The binder covers a mostly helical surface on a DUF5133 domain-containing protein from Streptomycetaceae. The patch takes in the N-terminal loop, the helix that follows it and parts of the later helices, mixing nonpolar side chains with threonines and scattered charges. The binder is an antibody Fv. Every structure and binding effect here comes from computation, with nothing measured.

Target sequence: MLMAHPAVLKDLVEQYEALRSVHAEASTPEARRRMDDIASTLCVTTGTRDIEAALAAARSRVVEARPAPLLPS

Starting Fv: VH: EVQLVESGGGLVQPGGSLRLSCAASGFTFSDYWMTWVRQAPGKGLEWIGYINGRVGLTYYASWAKSRSTISRDTSKNTVYLQMGSLRAEDMAVYYCARASEYYGFGMDAWGQGTTVTVSS VL: AIRMTQSPSSFSASTGDRVTITCQASESSSDYLSWYQQKPGKAPKLLIYYVSNLESGVPSRFSGSGSGTDFTLTISSLQPEDFATYYCAQLGSNDTVELVFGGGTKVEIK

In silico complex, binder last:
């Protein structure tokens, strides 16, 4: 099974979470469609059936793909 | 049958801009990434950028970021490339291609290209 | 940014020859590496994705291998329709999304 690109997963999770936190109170049809589109993309990309499973899988994939910590000077 | 048809090529002047279109058919546009790749006369292939069909998330080659915009219109199954500040080295055939994360971003369908000529 | 060095840039071969083309990345990155065939005046065609997976409809005489910085396309017995230019392309790993093509390899009739 080919795995999704970690940078793409990271960007999708960030966009989803930003939309969820900002638009929870003032939800519009456009914001809901955008969130649904990102959720569908995350589910397909992670091979999961719901957004919470997709977020967990995406976060795990991003952590696994991190390089060894770079030491700041 | 998967088809990608580029248009909008032609003669432009240095410092000008281009706006190319790629009309897609024969597949579910929102399930794929779309990409622009160019090829200068007698030269190799050069990637410009990706756009996700469903969410519109974009990535660009470092050299293209400052002067290029890739966008899409899902209602028309169409991807666009806008590029400004054109120079002689931008003269090329511009290809549109389809890519999928399932194929490791392999570009499994390509258009025939549209030619951009840059001259004074 | 990763640079891809593809070698050789061109060579002559005969039908039936075993052909090997290599791509070397300037640094270790990902296994998101693909190979393309292009004939004059035509768009490229995907042969291999994810290093070694054969695209549908591509003959089994084509194969890919490699990892890290070194990747190889092999044609086990060259056919007349295989005279073309070949390109590798690699997608950057983890913290970047940038695709880089190799410079191409032209396979000519001896």
């Amino acid at each position: 099974m080919l795995m999704a690109h970690p940078a793409v997963l990271k960007d999708l999770v960030e966009q989803y979470e930003a939309l969820r936190s900002v638009h929870a109170e003032a939800s519009t049809p456009e914001a809901r469609r955008r969130m649904d589109d990102i959720a569908s993309t995350l589910c397909v990309t992670t091979g999961t059936r719901d957004i919470e499973a997709a977020l967990a899988a995406a976060r795990s994939r991003v952590v696994e793909a991190r390089p060894a910590p770079l030491l700041p000077s | 049958e998967v088809q990608l048809v580029e248009s909008g090529g032609g003669l432009v002047q240095p410092g000008g801009s281009l706006r190319l279109s790629c009309a897609a058919s024969g597949f579910t546009f929102s399930d794929y990434w779309m990409t622009w790749v160019r090829q200068a006369p007698g030269k190799g292939l050069e990637w410009i950028g990706y756009i996700n069909g469903r969410v519109g998330l974009t990535y660009y080659a470092s050299w293209a970021k400052s002067r290029s915009t890739i966008s899409r219109d899902t209602s028309k199954n169409t991807v666009y490339l806008q590029m400004g500040s054109l120079r002689a080295e931008d003269m090329a055939v511009y290809y549109c291609a389809r890519a999928s994360e399932y194929y490791g971003f392999g570009m499994d369908a390509w258009g025939q290209g549209t030619t951009v000529t840059v001259s004074s | 940014a990763i640079r891809m060095t593809q070698s050789p840039s061109s060579f002559s071969a005969s039908t039936g020859d075993r052909v090997t083309i290599t791509c070397q990345a300037s640094e270790s990155s990902s296994d998101y590496l693909s190979w393309y065939q292009q004939k004059p005046g035509k768009a490229p065609k995907l042969l291999i994705y994810y290093v070694s997976n054969l695209e549908s409809g591509v003959p089994s005489r084509f194969s890919g291998s490699g990892s890290g910085t070194d990747f190889t396309l092999t044609i086990s017995s060259l056919q007349p329709e295989d005279f073309a230019t070949y390109y590798c392309a690699q997608l950057g790993s983890n913290d970047t999304v940038e695709l880089v093509f190799g410079g191409g390899t032209k396979v000519e009739i001896k």

Numbering runs sequentially along each chain. Binder residues carry a VH or VL label, and all others belong to the target. Each mutant is made from the running best and compared with it.

The first mutant is VH V55Q + E101T. VH Val55, in CDR-H2, lies against Asp37 and Ile38 and hydrogen-bonds through its backbone to Arg34. VH Glu101, in CDR-H3, hydrogen-bonds to Thr45. The pair is expected to hurt badly, and the starting design stays. The mutant has no reliable placement on the target. A polar glutamine may be a poor partner for Ile38, but the swaps cannot be judged separately.

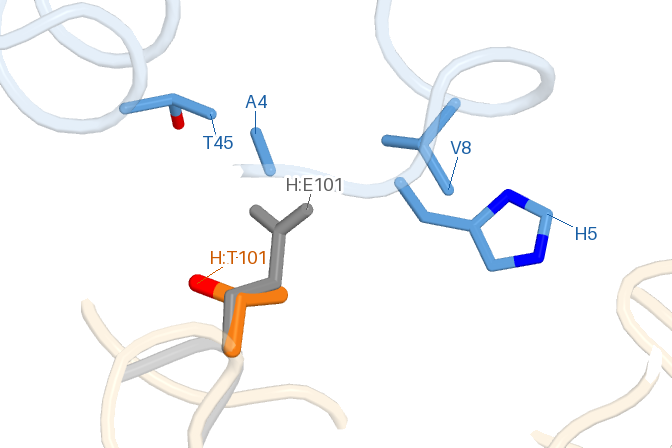
VH E101T laid onto the earlier pose near Ala4, His5, Val8 and Thr45, with the old side chain gray, the new one orange and target residues blue. Dashes in these pictures mark polar contacts in a single prediction; only those that persist from model to model count as bonds in the text.

VH R54S + L57P changes CDR-H2, where VH Arg54 rests on Asp37 and VH Leu57 on Asp11 and Leu12. The predicted effect is strongly negative, with no dependable pose. Serine gives up a long, positive side chain beside an acidic residue, while proline restricts the backbone, so either could be responsible.

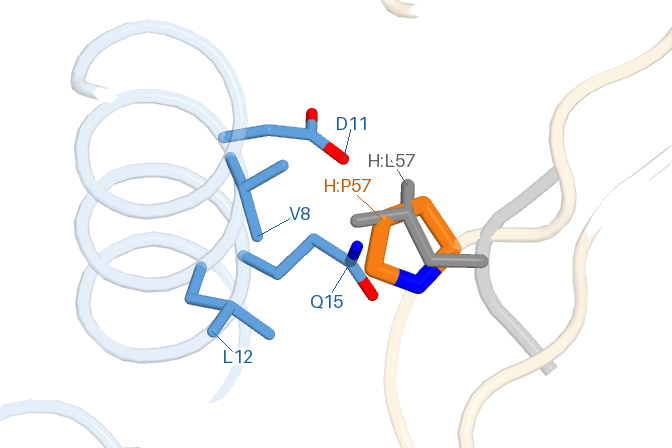
VH L57P with target residues Val8, Asp11, Leu12 and Gln15.

VH E101N + VL N53F replaces the glutamate bonded to Thr45 and a CDR-L2 asparagine that has no steady contact. This mutant is expected to hurt a great deal, and its position on the target is uncertain. A short amide may sit poorly near Ala4 and Val8, or the phenylalanine may disturb its own loop.

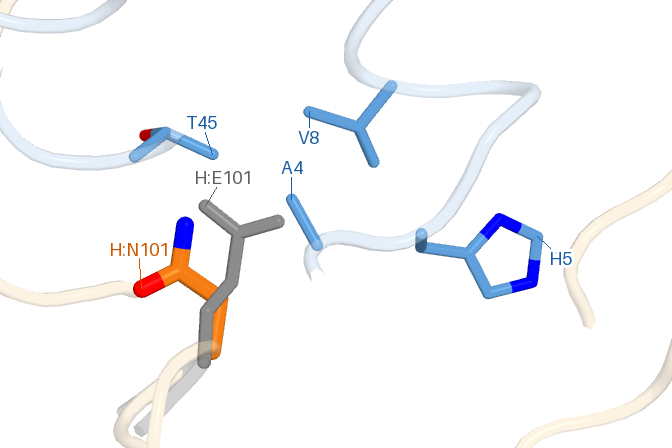
VH E101N laid onto the earlier pose near Ala4, His5, Val8 and Thr45.

In VH N52Q + Y103I, the outgoing VH Asn52 only grazes Thr41, and VH Tyr103 makes no lasting contact. The predicted effect is positive, and both swaps enter the running best. The new side chains touch the target no more than the old ones did, but contacts move elsewhere. VL Tyr32 gains a hydrogen bond to Arg61, and VL Tyr50 moves from Leu2 to Met3. VL Asn94 loses its backbone bond with Ala7 and its packing on Ala65. The benefit may be indirect, since the swapped residues' own contacts do not explain it.

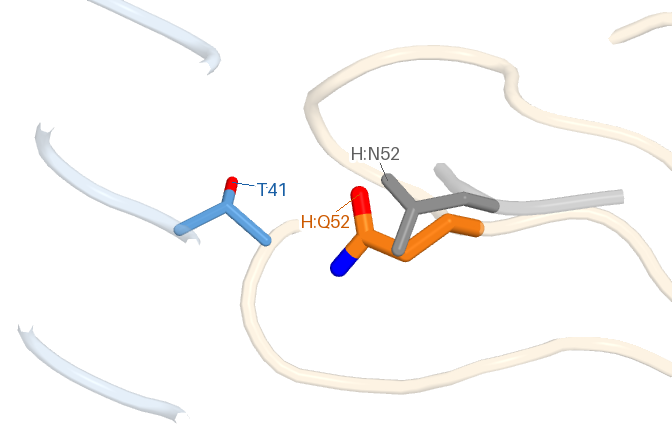
VH N52Q beside target residue Thr41.

VH V55I + E101I replaces the valine on Asp37 and Ile38 and the glutamate bonded to Thr45. Together the swaps are expected to help, and this becomes the running best. VH Ile55 keeps the valine's contacts and also reaches Thr41, while VH Ile101 nestles against Ala4 and Thr45. VH Asp31 now meets Val44, VH Gln52 settles on Thr41 and VL Tyr32 touches Pro6, though VH Leu57 leaves Leu12. Threonine offers a methyl group as well as a hydroxyl, so added nonpolar packing plausibly outweighs the lost hydrogen bond. The credit belongs to the pair.

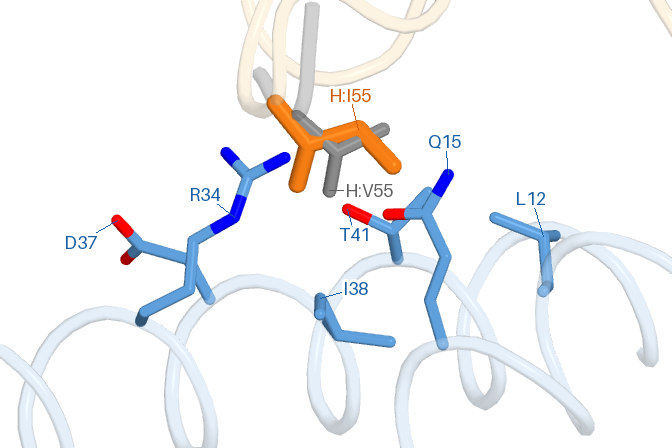
VH V55I among target residues Arg34, Asp37, Ile38 and Thr41.

VL G92T alters a CDR-L3 glycine whose backbone hydrogen-bonds to His5. On its own, this swap has a large negative predicted effect and leaves no trustworthy pose. Threonine has the same backbone bonding groups, so the likelier trouble is that the loop needs glycine's conformational freedom or lacks room for a branched side chain.

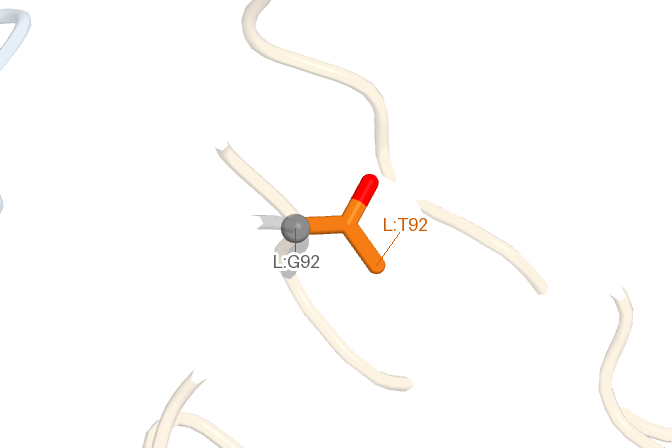
VL G92T laid onto the earlier pose, with no target residue near enough to draw.

VH I101G removes the side chain lying against Ala4 and Thr45. The swap is expected to hurt, so the isoleucine stays. Glycine merely brushes Met3 and Ala4, and although VH Leu57 regains Leu12, the packing on Thr45 is gone. This suggests that the isoleucine usefully fills space between the N-terminal loop and Thr45, though glycine may also loosen CDR-H3.

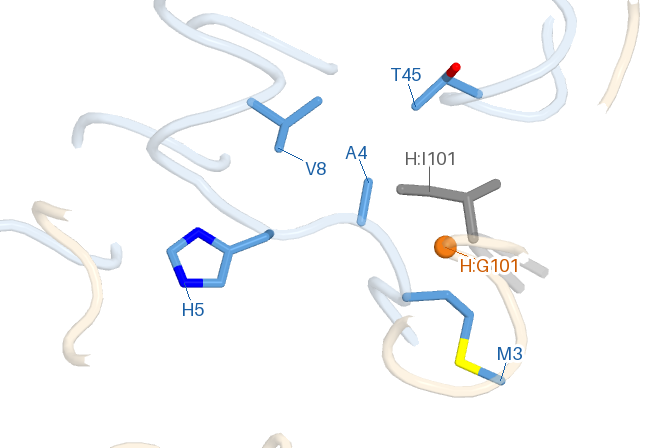
VH I101G with target residues Met3, Ala4, His5, Val8 and Thr45.

Next comes VH I55A + VL N94L. VH Ile55 covers Asp37, Ile38 and Thr41, with its backbone bonded to Arg34. In the running best, VL Asn94 touches Pro6 and Ala65 and hydrogen-bonds to the backbones of Ala7 and Ala65. The predicted effect is sharply negative, and no binding mode is well supported. Alanine probably leaves the Ile38 patch underfilled, and leucine has no polar group to offer Ala65. Either loss could matter.

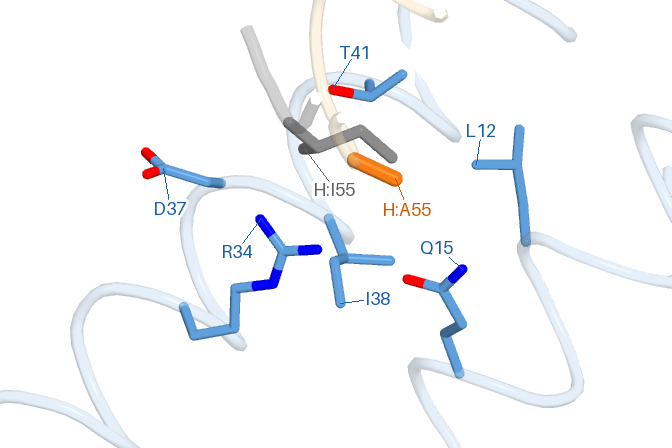
VH I55A laid onto the earlier pose near Arg34, Asp37, Ile38 and Thr41.

VL Y32N + Y50R replaces the tyrosines at the target's N-terminus. VL Tyr32 lies along Met3 through Pro6 and hydrogen-bonds to Arg61 and the backbones of Met3 and Ala4, while VL Tyr50 leans on Met3. The mutant is expected to hurt severely, and it cannot be placed with confidence. Asparagine probably cannot cover what the ring covers, and arginine brings charge to a nonpolar contact.

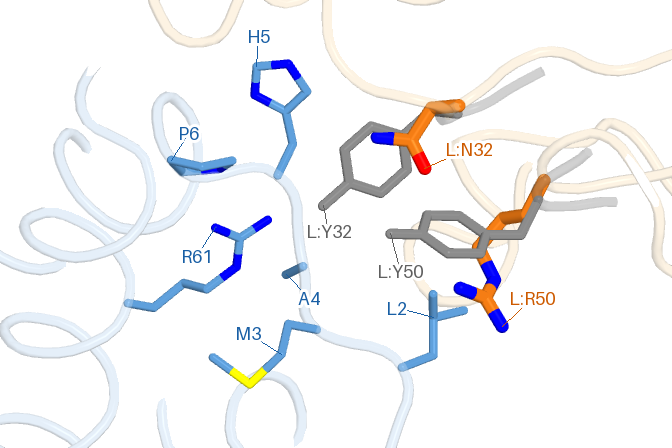
VL Y32N + Y50R with target residues Leu2 through Pro6 and Arg61.

VH R54S + VL Y50V changes opposite ends of the interface. VH Arg54 by now lies on Asp37 and Ser40 and hydrogen-bonds to Thr41, and VL Tyr50 touches Met3. A large negative effect is predicted, with the pose unresolved. Both replacements probably fall short of their partners. R54S has now appeared in another poorly predicted combination, which casts suspicion on it without isolating it.

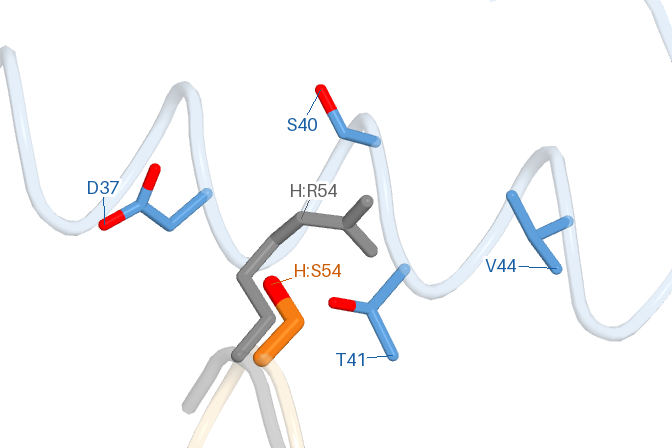
VH R54S laid onto the earlier pose near Asp37, Ser40, Thr41 and Val44.

VL N94S shortens the residue that touches Pro6 and Ala65 and bonds to the backbones of Ala7 and Ala65. The predicted effect is neutral, and the running best keeps its asparagine. Serine reproduces all of those contacts, and VH Leu57 again meets Leu12. A small polar side chain seems sufficient here.

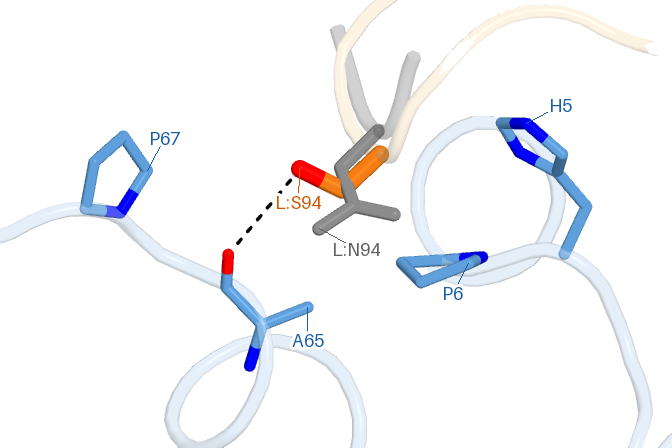
VL N94S with target residues His5, Pro6, Ala65 and Pro67.

In VH I55H + VL S93H, histidines replace the isoleucine on Asp37, Ile38 and Thr41 and a CDR-L3 serine whose backbone bonds to His5. The combination is expected to hurt greatly and yields no credible pose. A flat, polar ring may fit badly where valine and isoleucine sit well, or the other histidine may crowd CDR-L3.

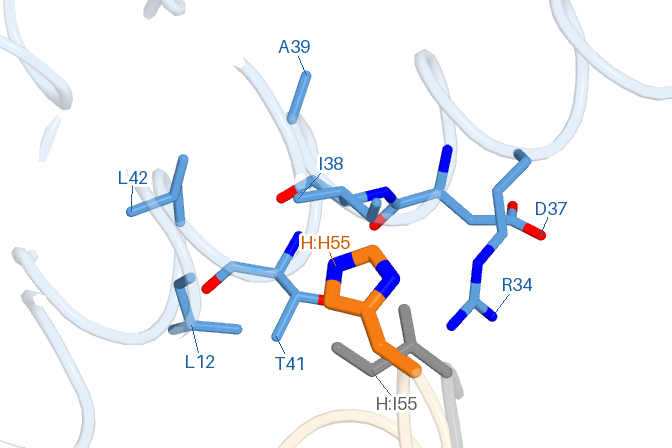
VH I55H laid onto the earlier pose near Arg34, Asp37, Ile38 and Thr41.

VL Y32G + G92Q changes the tyrosine spanning Met3 through Pro6 and Arg61, along with the glycine bonded to His5. Here the predicted effect is heavily negative, and the complex has no well-defined arrangement. Losing the ring probably weakens the hold on the N-terminal loop. However, adding a side chain at VL 92 was enough for a similar outcome with threonine, so the tyrosine's share is unknown.

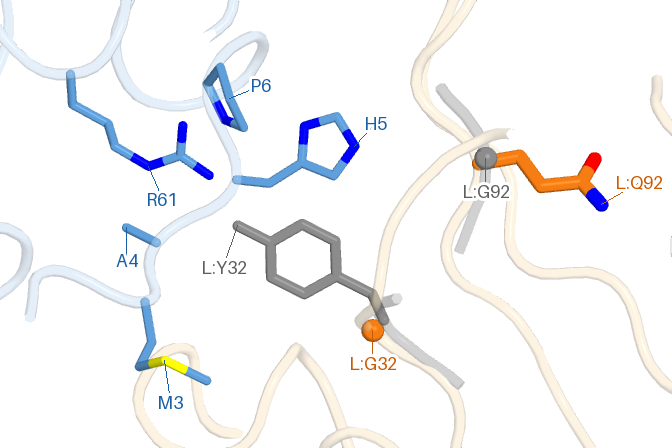
VL Y32G + G92Q with target residues Met3 through Pro6 and Arg61.

The next mutant is VH Y59R + Y102M. VH Tyr59 rests on Val8 and Asp11 and hydrogen-bonds to the latter. VH Tyr102 lies on Val44 and bonds to its backbone. These swaps are expected to hurt substantially. VH Arg59 forms a salt bridge with Asp11 but loses Val8, and VH Met102 leaves Val44 and only skims Met3. The pose shifts, bringing VH Trp33 onto Leu12 and Thr45 and VH Leu57 onto Asp11, while VH Ile55 loses Thr41. The salt bridge apparently cannot make up for the combined losses.

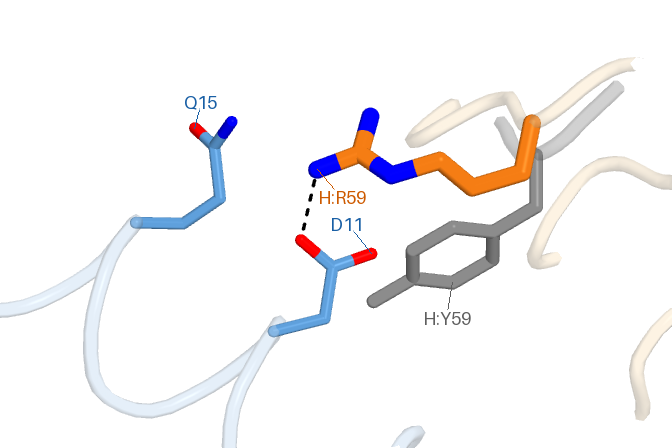
VH Y59R near Asp11 and Gln15, with the old binder laid onto the new pose.

VH L57H replaces a leucine that, in the running best, only lightly touches Asp11, Leu12 and Gln15. Its predicted effect is markedly negative. The Fv adopts a different pose, in which the histidine has no steady contact. Such light original contacts do not explain so large a change, though the leucine may help shape CDR-H2.

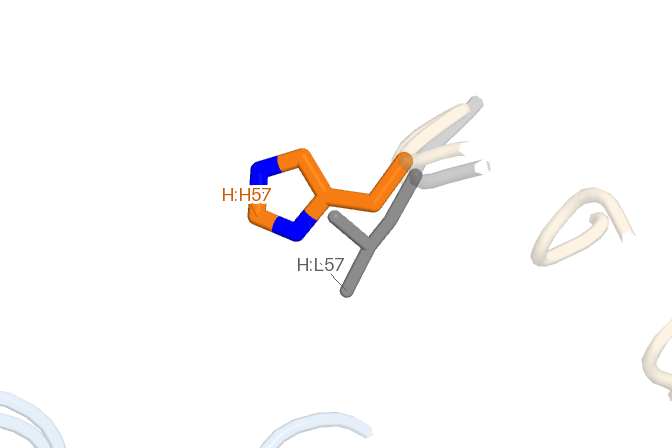
VH L57H with the old binder laid onto the new pose and no target residue near enough to draw.

VH Y102K replaces the tyrosine that lies on Val44 and bonds to its backbone. The swap is expected to help and joins the running best. VH Lys102 preserves both interactions, and the neighbouring VH Ile101 now reaches Val8. Lysine offers a hydrocarbon stem and a hydrogen-bond donor at its tip, a combination it shares with tyrosine and methionine lacks. Its slimmer shape may let CDR-H3 settle closer.

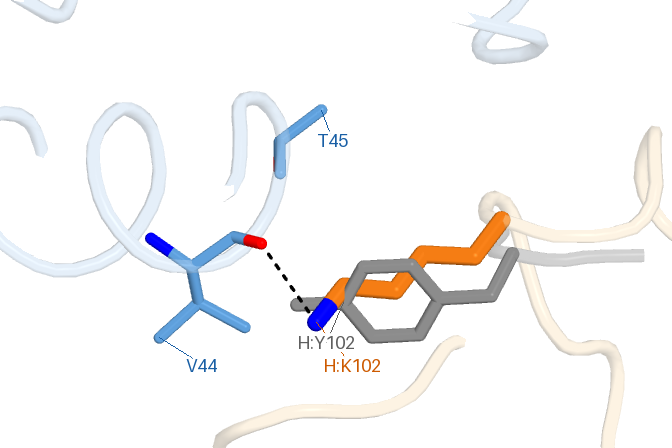
VH Y102K beside target residues Val44 and Thr45.

The best design overall carries VH N52Q + V55I + E101I + Y102K + Y103I, with VL unchanged. It is predicted to bind far better than the starting design, and its modelled interface is well defined.

Final Fv: VH: EVQLVESGGGLVQPGGSLRLSCAASGFTFSDYWMTWVRQAPGKGLEWIGYIQGRIGLTYYASWAKSRSTISRDTSKNTVYLQMGSLRAEDMAVYYCARASIKIGFGMDAWGQGTTVTVSS VL: AIRMTQSPSSFSASTGDRVTITCQASESSSDYLSWYQQKPGKAPKLLIYYVSNLESGVPSRFSGSGSGTDFTLTISSLQPEDFATYYCAQLGSNDTVELVFGGGTKVEIK

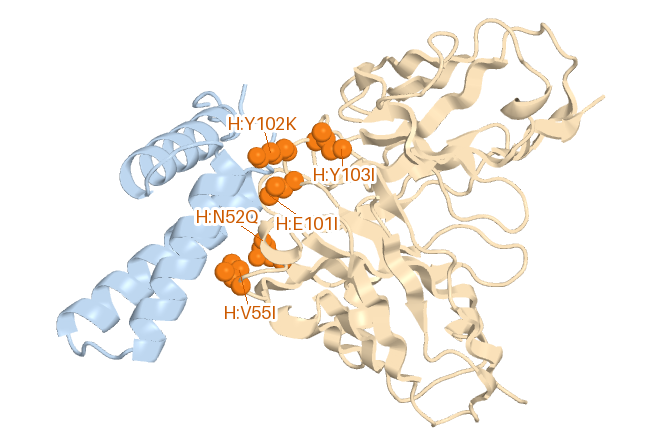
The whole final complex, with the target pale blue, the binder pale orange and side chains that differ from the start as orange spheres.

The predictions favor a binder that holds the target's N-terminal loop while covering Val8 and the helix from Arg34 to Thr45. At the loop, they favor keeping VL Tyr32 and VL Tyr50 against Met3 and its neighbours, and VL Leu91 and VL Gly92 at His5. VL 94 accepts either asparagine or serine. Val8 is met by VH Trp33, VH Phe105 and VH Tyr59, the last also bonding to Asp11.

Along the helix, the favored side chains are branched and nonpolar at VH 55 and VH 101, and long and positive at VH 54, beside Asp37. VH 102 appears to need both packing and a donor for the Val44 backbone, with lysine preferred. VH Gln52 and VH Ile103 are favored only as a pair.

The clearest things to avoid, each predicted to hurt on its own, are threonine at VL 92, histidine at VH 57 and glycine at VH 101. Replacing the contacting VL tyrosines or VH Tyr59, shortening VH Arg54, or putting a polar or very small residue at VH 55 also looks unfavorable, though that evidence comes only from paired swaps.